Biochemist: The target is a YpoC-like domain-containing protein from Bacillaceae.

Target sequence: MELHVPFALDHPFFHELIKSPLVITADITLFSNEISHYSGRGGKRPWNEPRQSVQSLYSGWVGLEEEISEAFKKRDKSAIRASMRKGTGLFLHLLFWSNGQAVTLARFPDISGLTVKPANCGERIQFLVDRPELFHSFIQLRELMDEQYKHFLVNLTKKK

Starting minibinder: MVEELIEFWADFAKLIKSYDNVPEGFPEFTEEQIRDLVEEYGLEETREFIFDDAEELIEYLRSQ

In silico complex, binder last:
């Protein structure tokens, strides 16, 4: 079956993740819910249940962070690029689902419509896509992951 | 020594500023980041990561 990429997810950097999806949990595979959503098909909408789904996304970061770190230690450029793509994709899900929204790449890196986000988030995610091979990009990704999850937790206390 | 690595990056940043067309948001390691990375990865690994970045960034600038 040929993979059709909806316009909202059609960004060259992320095509490989749509072709070879990353499973985070039994119920969460990156982009799979968004593909169904933007294709007009039924299915789960984890962004409507962000308390549980965002926590599940963040739990997947531990293993992925180790994968990226090992790729850098090995100087394996293809593994670095592949694992950084996974990490950047995971961050985008964390970002959008924290805001109760499906991921969209249609205006990437413009995320000005999101209220729960790290400072300078758009500039920072554009850099990850431009230079995934730099060790500095990995450090930035670690910071973005932690900042977003903390912002999400703070936002939950405000929704009481 | 961690101080030598901090000094290397400071000197590298100064060299980069001598180029005409350095993009905005060009990567920087702060002194604090370098100290934290040495604590996490050790001096030898951190040095190699920072040197690898410096090499990549020079190649980028030369390709402009």
């Amino acid at each position: 079956m040929e993979l059709h990429v909806p316009f909202a997810l059609d960004h060259p950097f992320f095509h490989e993740l749509i072709k070879s999806p990353l499973v985070i949990t039994a119920d969460i595979t990156l982009f799979s819910n968004e593909i169904s959503h933007y294709s007009g098909r039924g299915g789960k909408r984890p962004w409507n249940e962000p308390r549980q789904s965002v926590q599940s996304l963040y739990s997947g970061w531990v293993g992925l962070e180790e994968e990226i770190s090992e790729a850098f230690k090995k100087r394996d450029k293809s593994a670095i690029r592949a694992s950084m793509r996974k990490g950047t994709g995971l961050f985008l899900h964390l970002l959008f689902w924290s805001n109760g929204q499906a991921v969209t790449l249609a205006r990437f890196p413009d995320i000005s419509g999101l209220t729960v986000k790290p400072a300078n988030c758009g500039e920072r995610i554009q850099f990850l896509v431009d230079r995934p091979e730099l060790f500095h990009s990995f450090i930035q990704l670690r910071e973005l992951m932690d900042e977003q999850y903390k912002h999400f937790l703070v936002n939950l206390t405000k929704k009481k | 020594m961690v101080e030598e690595l901090i000094e290397f990056w400071a000197d590298f940043a100064k060299l980069i500023k001598s180029y005409d067309n350095v993009p905005e948001g060009f990567p920087e390691f702060t002194e604090e980041q370098i100290r934290d990375l040495v604590e996490e990865y050790g001096l030898e690994e951190t040095r190699e990561f920072i040197f690898d970045d410096a090499e990549e960034l020079i190649e980028y600038l030369r390709s402009q």

Structural biologist: Every structure and binding effect we discuss is a computed prediction, not a measurement.

Biochemist: In the binder's third helix, E48 forms a salt bridge with target R75. Would E48D help or hurt?

Structural biologist: Neither, really, in the prediction. Aspartate keeps the bridge, so the shorter acid apparently reaches well enough. The starting design remains the baseline.

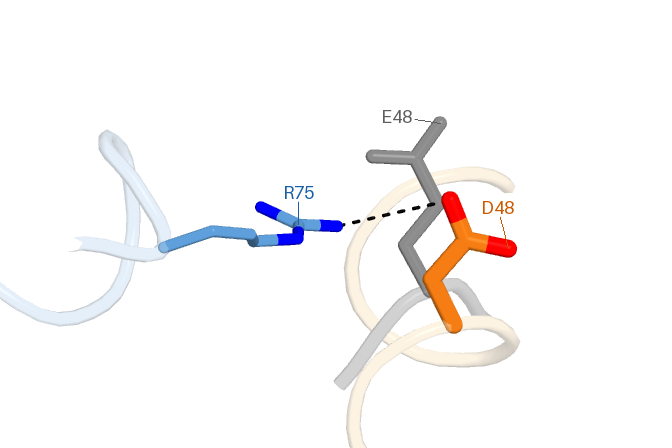
E48D beside target R75, with the old side chain gray, the new one orange and target residues blue. The close-ups each come from a single predicted structure, whose polar contacts are dashed; the discussion ignores those that don't recur across predictions.

Biochemist: The binder's loop residue P27 rests against target F127 and H136. How would you characterise P27R?

Structural biologist: Favourable: predicted binding improves. Arginine lies along target R124 despite their like charges, and its backbone hydrogen-bonds to H136, a bond binder E28 gives up. Binder F26 also gains contact with H136. Unlike proline, arginine has a backbone NH and more freedom, which may let the loop settle better. P27R enters the baseline.

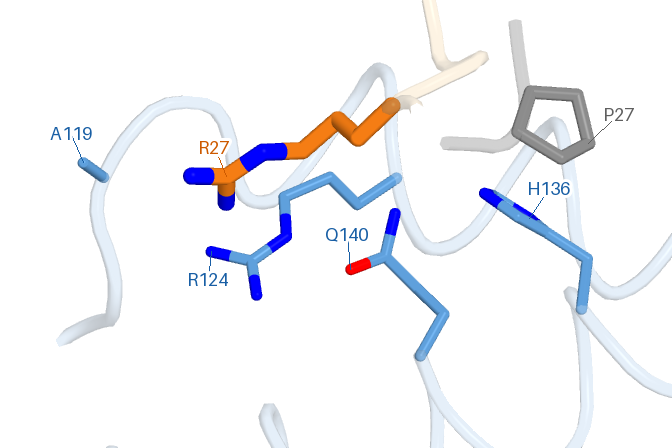
P27R near target R124, H136 and Q140, with the old binder laid onto the new pose.

Biochemist: Binder F26 touches target F127 and H136, while F49 sits against F72, K73, R75 and F135. Binder E56 and L57 meet target L134, and E56 also pairs with R131. What does F26V/F49Y/E56W/L57M do?

Structural biologist: It greatly impairs predicted binding, so we keep the baseline. V26 loses H136, W56 touches R131 without a salt bridge, and M57 has no stable contact. Y49 adds a hydrogen bond to the K73 backbone. Poorer packing and the lost charge pair could both matter, but no substitution is isolated.

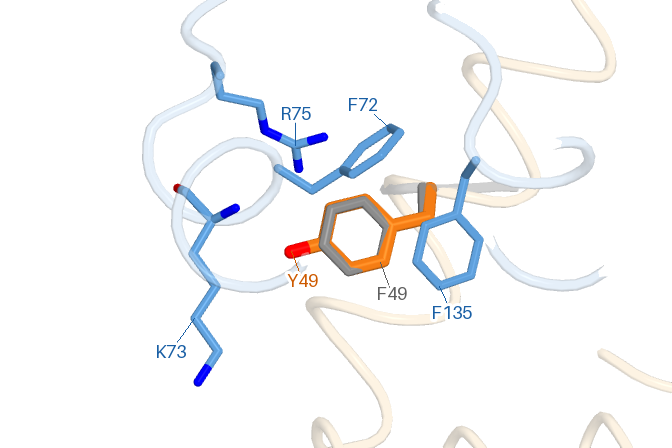
F49Y among target F72, K73, R75 and F135.

Biochemist: Binder loop residue E24 touches target E123, acid against acid. If we make E24K, do we lose affinity?

Structural biologist: No, predicted affinity is kept. Lysine still touches E123 but forms no salt bridge. Perhaps water screens the original repulsion, leaving little to gain. E24 stays.

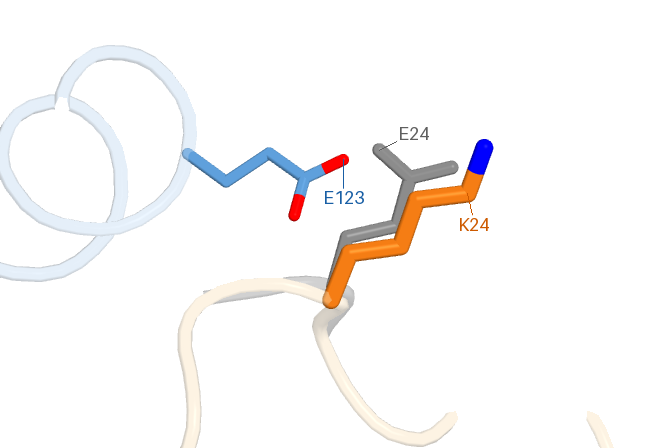
E24K next to target E123.

Biochemist: Suppose F49W alone replaces the third-helix ring that meets target F72, K73, R75 and F135. Is the binder poorer?

Structural biologist: No, it is predicted to be about as good. Tryptophan hydrogen-bonds to the F72 backbone and retains those neighbours except R75. The site seems to have room for a larger ring, but the baseline stands.

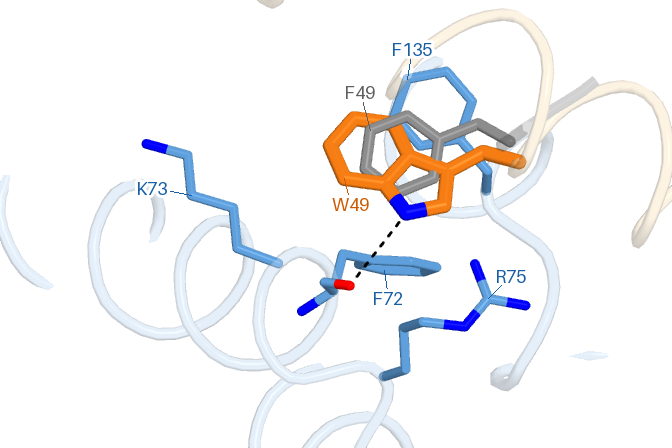
F49W with target F72, K73, R75 and F135.

Biochemist: Binder R27 contacts target R124 and H136, L37 covers F135 and I139, E40 pairs with R142, and F49 lies by F72. How would binding shift with R27P/L37F/E40N/F49Y?

Structural biologist: It is predicted to weaken sharply, and the variant is dropped. P27 returns to its original contacts, N40 loses the salt bridge, and Y49 holds only F72 and F135. F37 keeps leucine's partners. Undoing P27R probably contributes, though the others may share the cost.

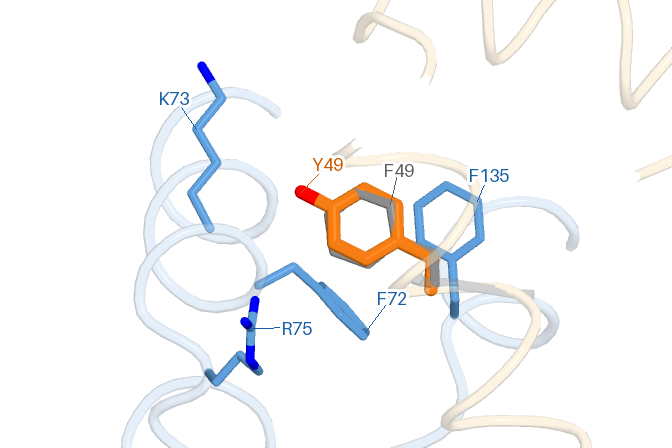
F49Y shown with target F72, K73, R75 and F135.

Biochemist: In the binder's second helix, Y41 hydrogen-bonds to target S69 and leans on K73 and F135. Would Y41F help or hurt?

Structural biologist: Neither, by the calculation. The ring keeps both packing partners, so the hydroxyl's bond looks dispensable. The baseline is unchanged.

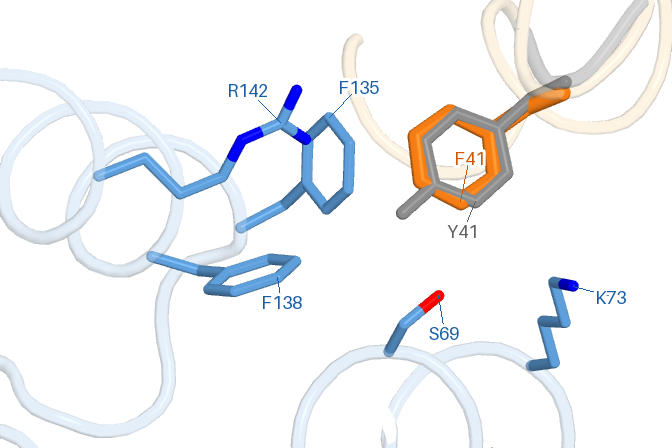
Y41F near target S69, K73 and F135.

Biochemist: Binder L37, Y41 and F49 all touch target F135, and E45 pairs with R75. What is the effect of L37F/Y41F/E45N/F49W?

Structural biologist: Favourable: modelled binding improves, and all four enter the baseline. F37, F41 and W49 gather around F135, and W49 bonds to the F72 backbone. N45 only grazes K73 and R75. Elsewhere, binder R27 gains a salt bridge to target E143, while D52 and E56 lose theirs. The aromatic cluster may fit more snugly, but Y41F and F49W were each neutral alone, and no single substitution can take the credit.

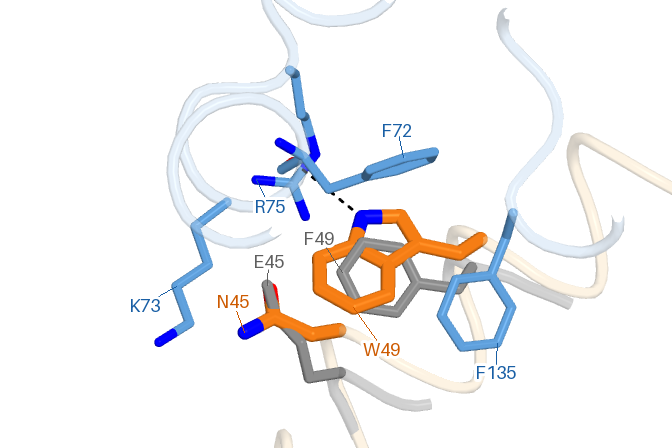
F49W and E45N near target F72, K73, R75 and F135.

Biochemist: In the binder loop, F26 meets target F127 and H136, E28 brushes H136, and F29 covers F135, H136 and I139. Binder E40 pairs with target R142. What does F26W/E28K/F29E/E40Q do?

Structural biologist: It severely impairs predicted binding, and the binder shifts position. W26, K28 and Q40 have no lasting contacts, and E29 ends up near target E147, another acid. Trading a hydrophobic anchor for a charge is a plausible cause among several. We keep the baseline.

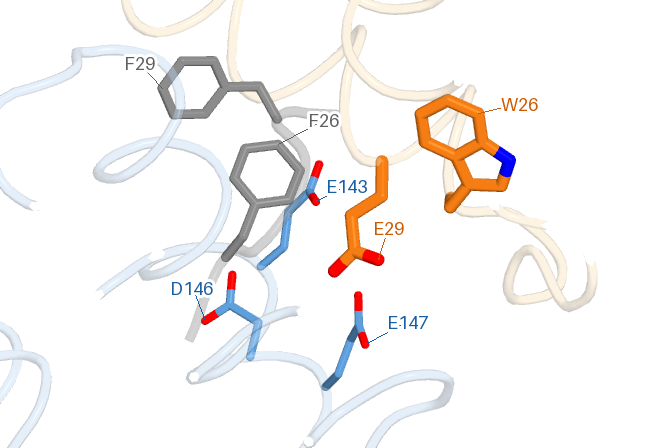
F29E and F26W with target E143, D146 and E147, the old binder laid onto the new pose.

Biochemist: A10, in the binder's first helix, has no regular contact with the target. Does A10K cost affinity?

Structural biologist: No, computed affinity holds. Lysine makes no stable contact either, which probably explains the indifference. A10 stays.

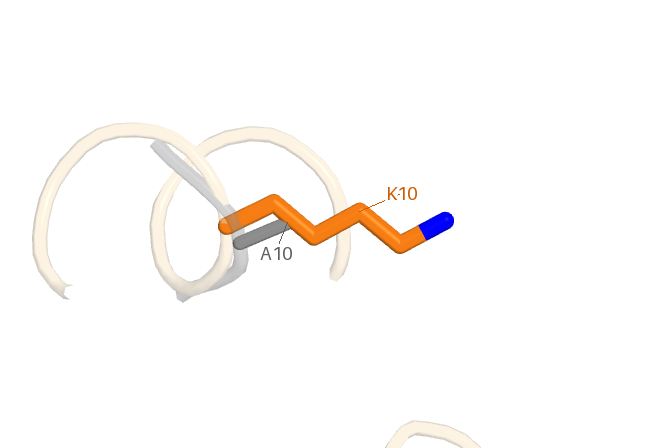
A10K, with no target residue close enough to draw.

Biochemist: Binder E24 still touches target E123. Suppose E24K were present in the current baseline. Would it be a poorer binder?

Structural biologist: No, about as good in the prediction. Lysine again touches E123 without pairing with it, so charge seems unimportant here. We retain E24.

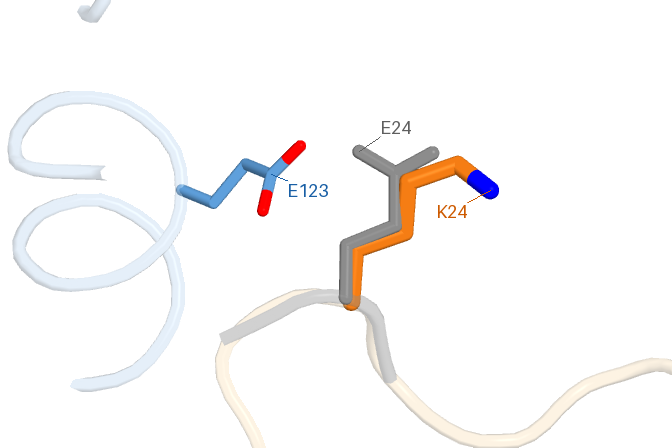
E24K alongside target E123.

Biochemist: Binder R27 now pairs with target E143 and E147, F37 covers F135 and I139, and I50 grazes F135. Binder D53 hydrogen-bonds to the backbone of target F135 and H136. How would R27H/F37M/I50L/D53A shift binding?

Structural biologist: It is expected to weaken greatly, so the baseline holds. H27 makes only glancing contacts, M37 loses I139, and L50 loses touch. A53 contacts H136 but cannot replace the carboxylate's hydrogen bonds. Those may be especially costly to lose, since backbone groups need partners when shielded from water, but D53A isn't tested alone.

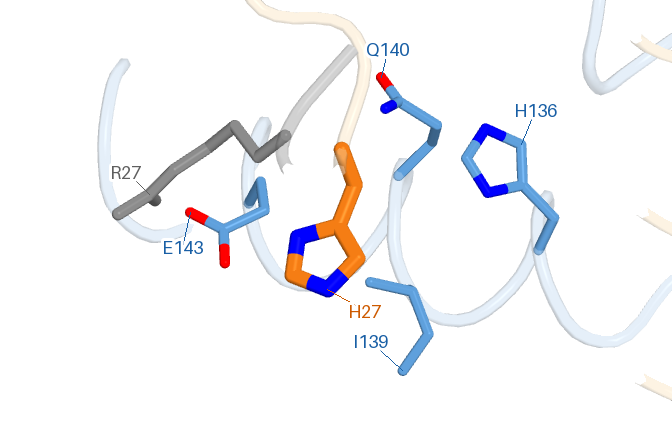
R27H near target H136, Q140 and E143, with the old binder laid onto the new pose.

Biochemist: Binder E24 touches target E123, G25 bonds through its backbone to Q140, W49 sits against F72, K73 and F135, and I50 brushes F135. Would E24H/G25W/W49Y/I50E help or hurt?

Structural biologist: Hurt, badly, in the prediction. The variant finds no reliable placement, so there are no contacts to explain it. Bulk in place of a loop glycine, or charge beside the hydrophobic cluster, might be responsible. The baseline stays.

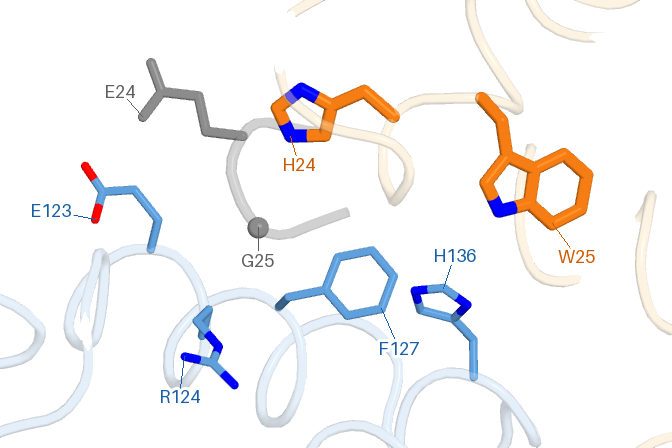
G25W and E24H near target E123, R124, F127 and H136, with the variant laid onto the earlier design's pose.

Biochemist: How would you characterise F26N alone, replacing the binder ring against target F127 and H136?

Structural biologist: Unfavourable: predicted binding suffers. Asparagine still touches F127 and hydrogen-bonds to target R131, but loses H136, and binder G25 loses its bond to Q140. A small polar group apparently cannot replace a ring spanning both aromatics. F26 stays.

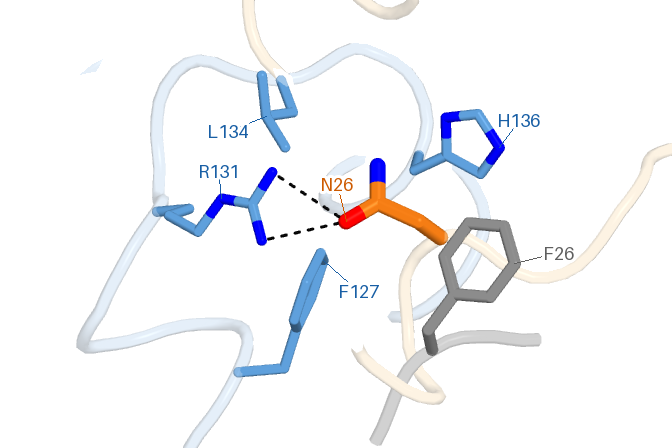
F26N among target F127, R131, L134 and H136.

Biochemist: F37, in the binder's second helix, covers target F135 and I139. What does F37N do?

Structural biologist: It impairs modelled binding. Asparagine touches the same pair, but an amide is probably a poor match for that greasy surface. Binder R27 also loses its bridge to target E143. We keep F37.

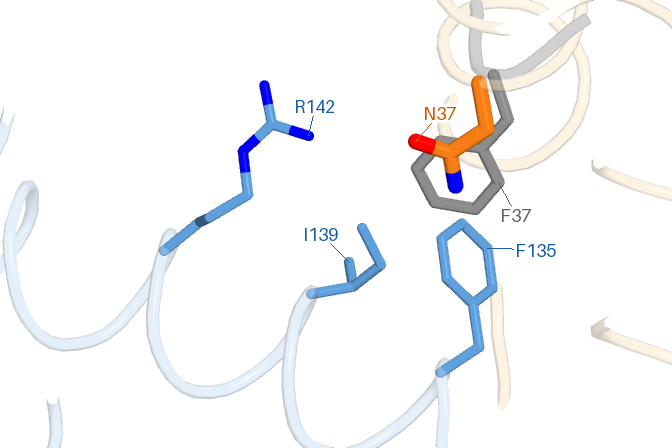
F37N near target F135, I139 and R142.

Biochemist: The binder's loop residue P23 rests on target F127 and R131. Do we lose affinity with P23A?

Structural biologist: Yes, predicted affinity falls. Alanine holds neither contact. Proline's ring likely supplies both packing surface and loop stiffness, and it stays.

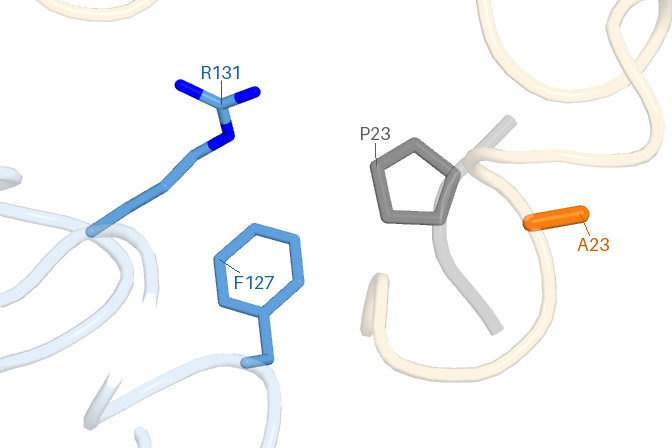
P23A beside target F127 and R131.

Biochemist: W9, in the binder's first helix, only brushes target H136. Suppose W9Y were present. Would the binder be poorer?

Structural biologist: No, it is predicted to be better. Tyrosine sits against H136 and hydrogen-bonds to it, and binder D53 also packs against that histidine. Binder R27 loses its bonds to H136 and E143 but touches Q140. The slimmer ring with a hydroxyl tip seems to suit H136. W9Y enters the baseline.

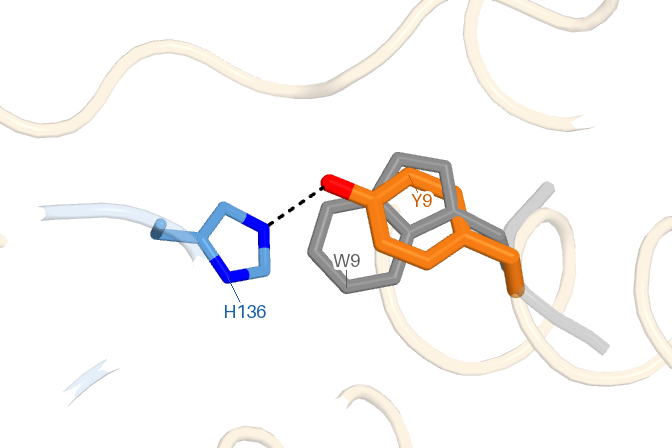
W9Y next to target H136.

Biochemist: Which design is best overall?

Structural biologist: The one carrying W9Y/P27R/L37F/Y41F/E45N/F49W. It is predicted to bind far better than the start, with a confidently modelled interface.

Final sequence: MVEELIEFYADFAKLIKSYDNVPEGFREFTEEQIRDFVEEFGLENTREWIFDDAEELIEYLRSQ

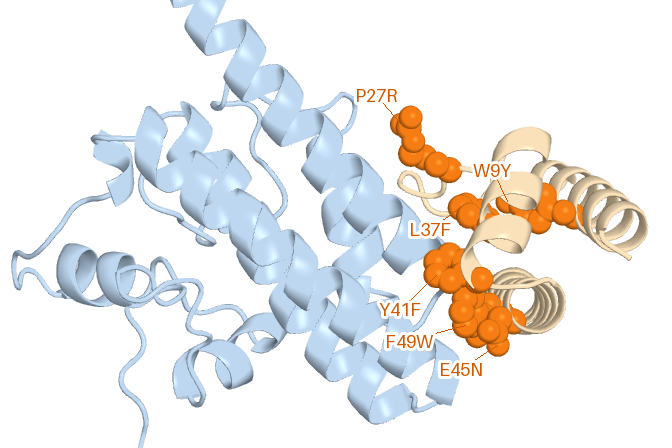
The final complex, with the target pale blue, the binder pale orange and side chains differing from the start as orange spheres.

Biochemist: What does this target want from a binder?

Structural biologist: The predictions favor hydrophobic cover around target F135 and I139, supplied by binder F29, F37, F41 and W49. Around target H136 they favor tyrosine at binder position 9, with D53 bonding to the neighbouring backbone. In the binder loop, they favor P23 and F26 against target F127, and arginine over proline at 27.

Binder acids pair with target R75 and R142, though either acid serves at 48, and charge matters little at 10 or 24. Avoid small polar replacements at 26 and 37, and trimming P23. Changing G25, F29, E40, I50 or D53 also looks risky, but that evidence comes only from combined substitutions.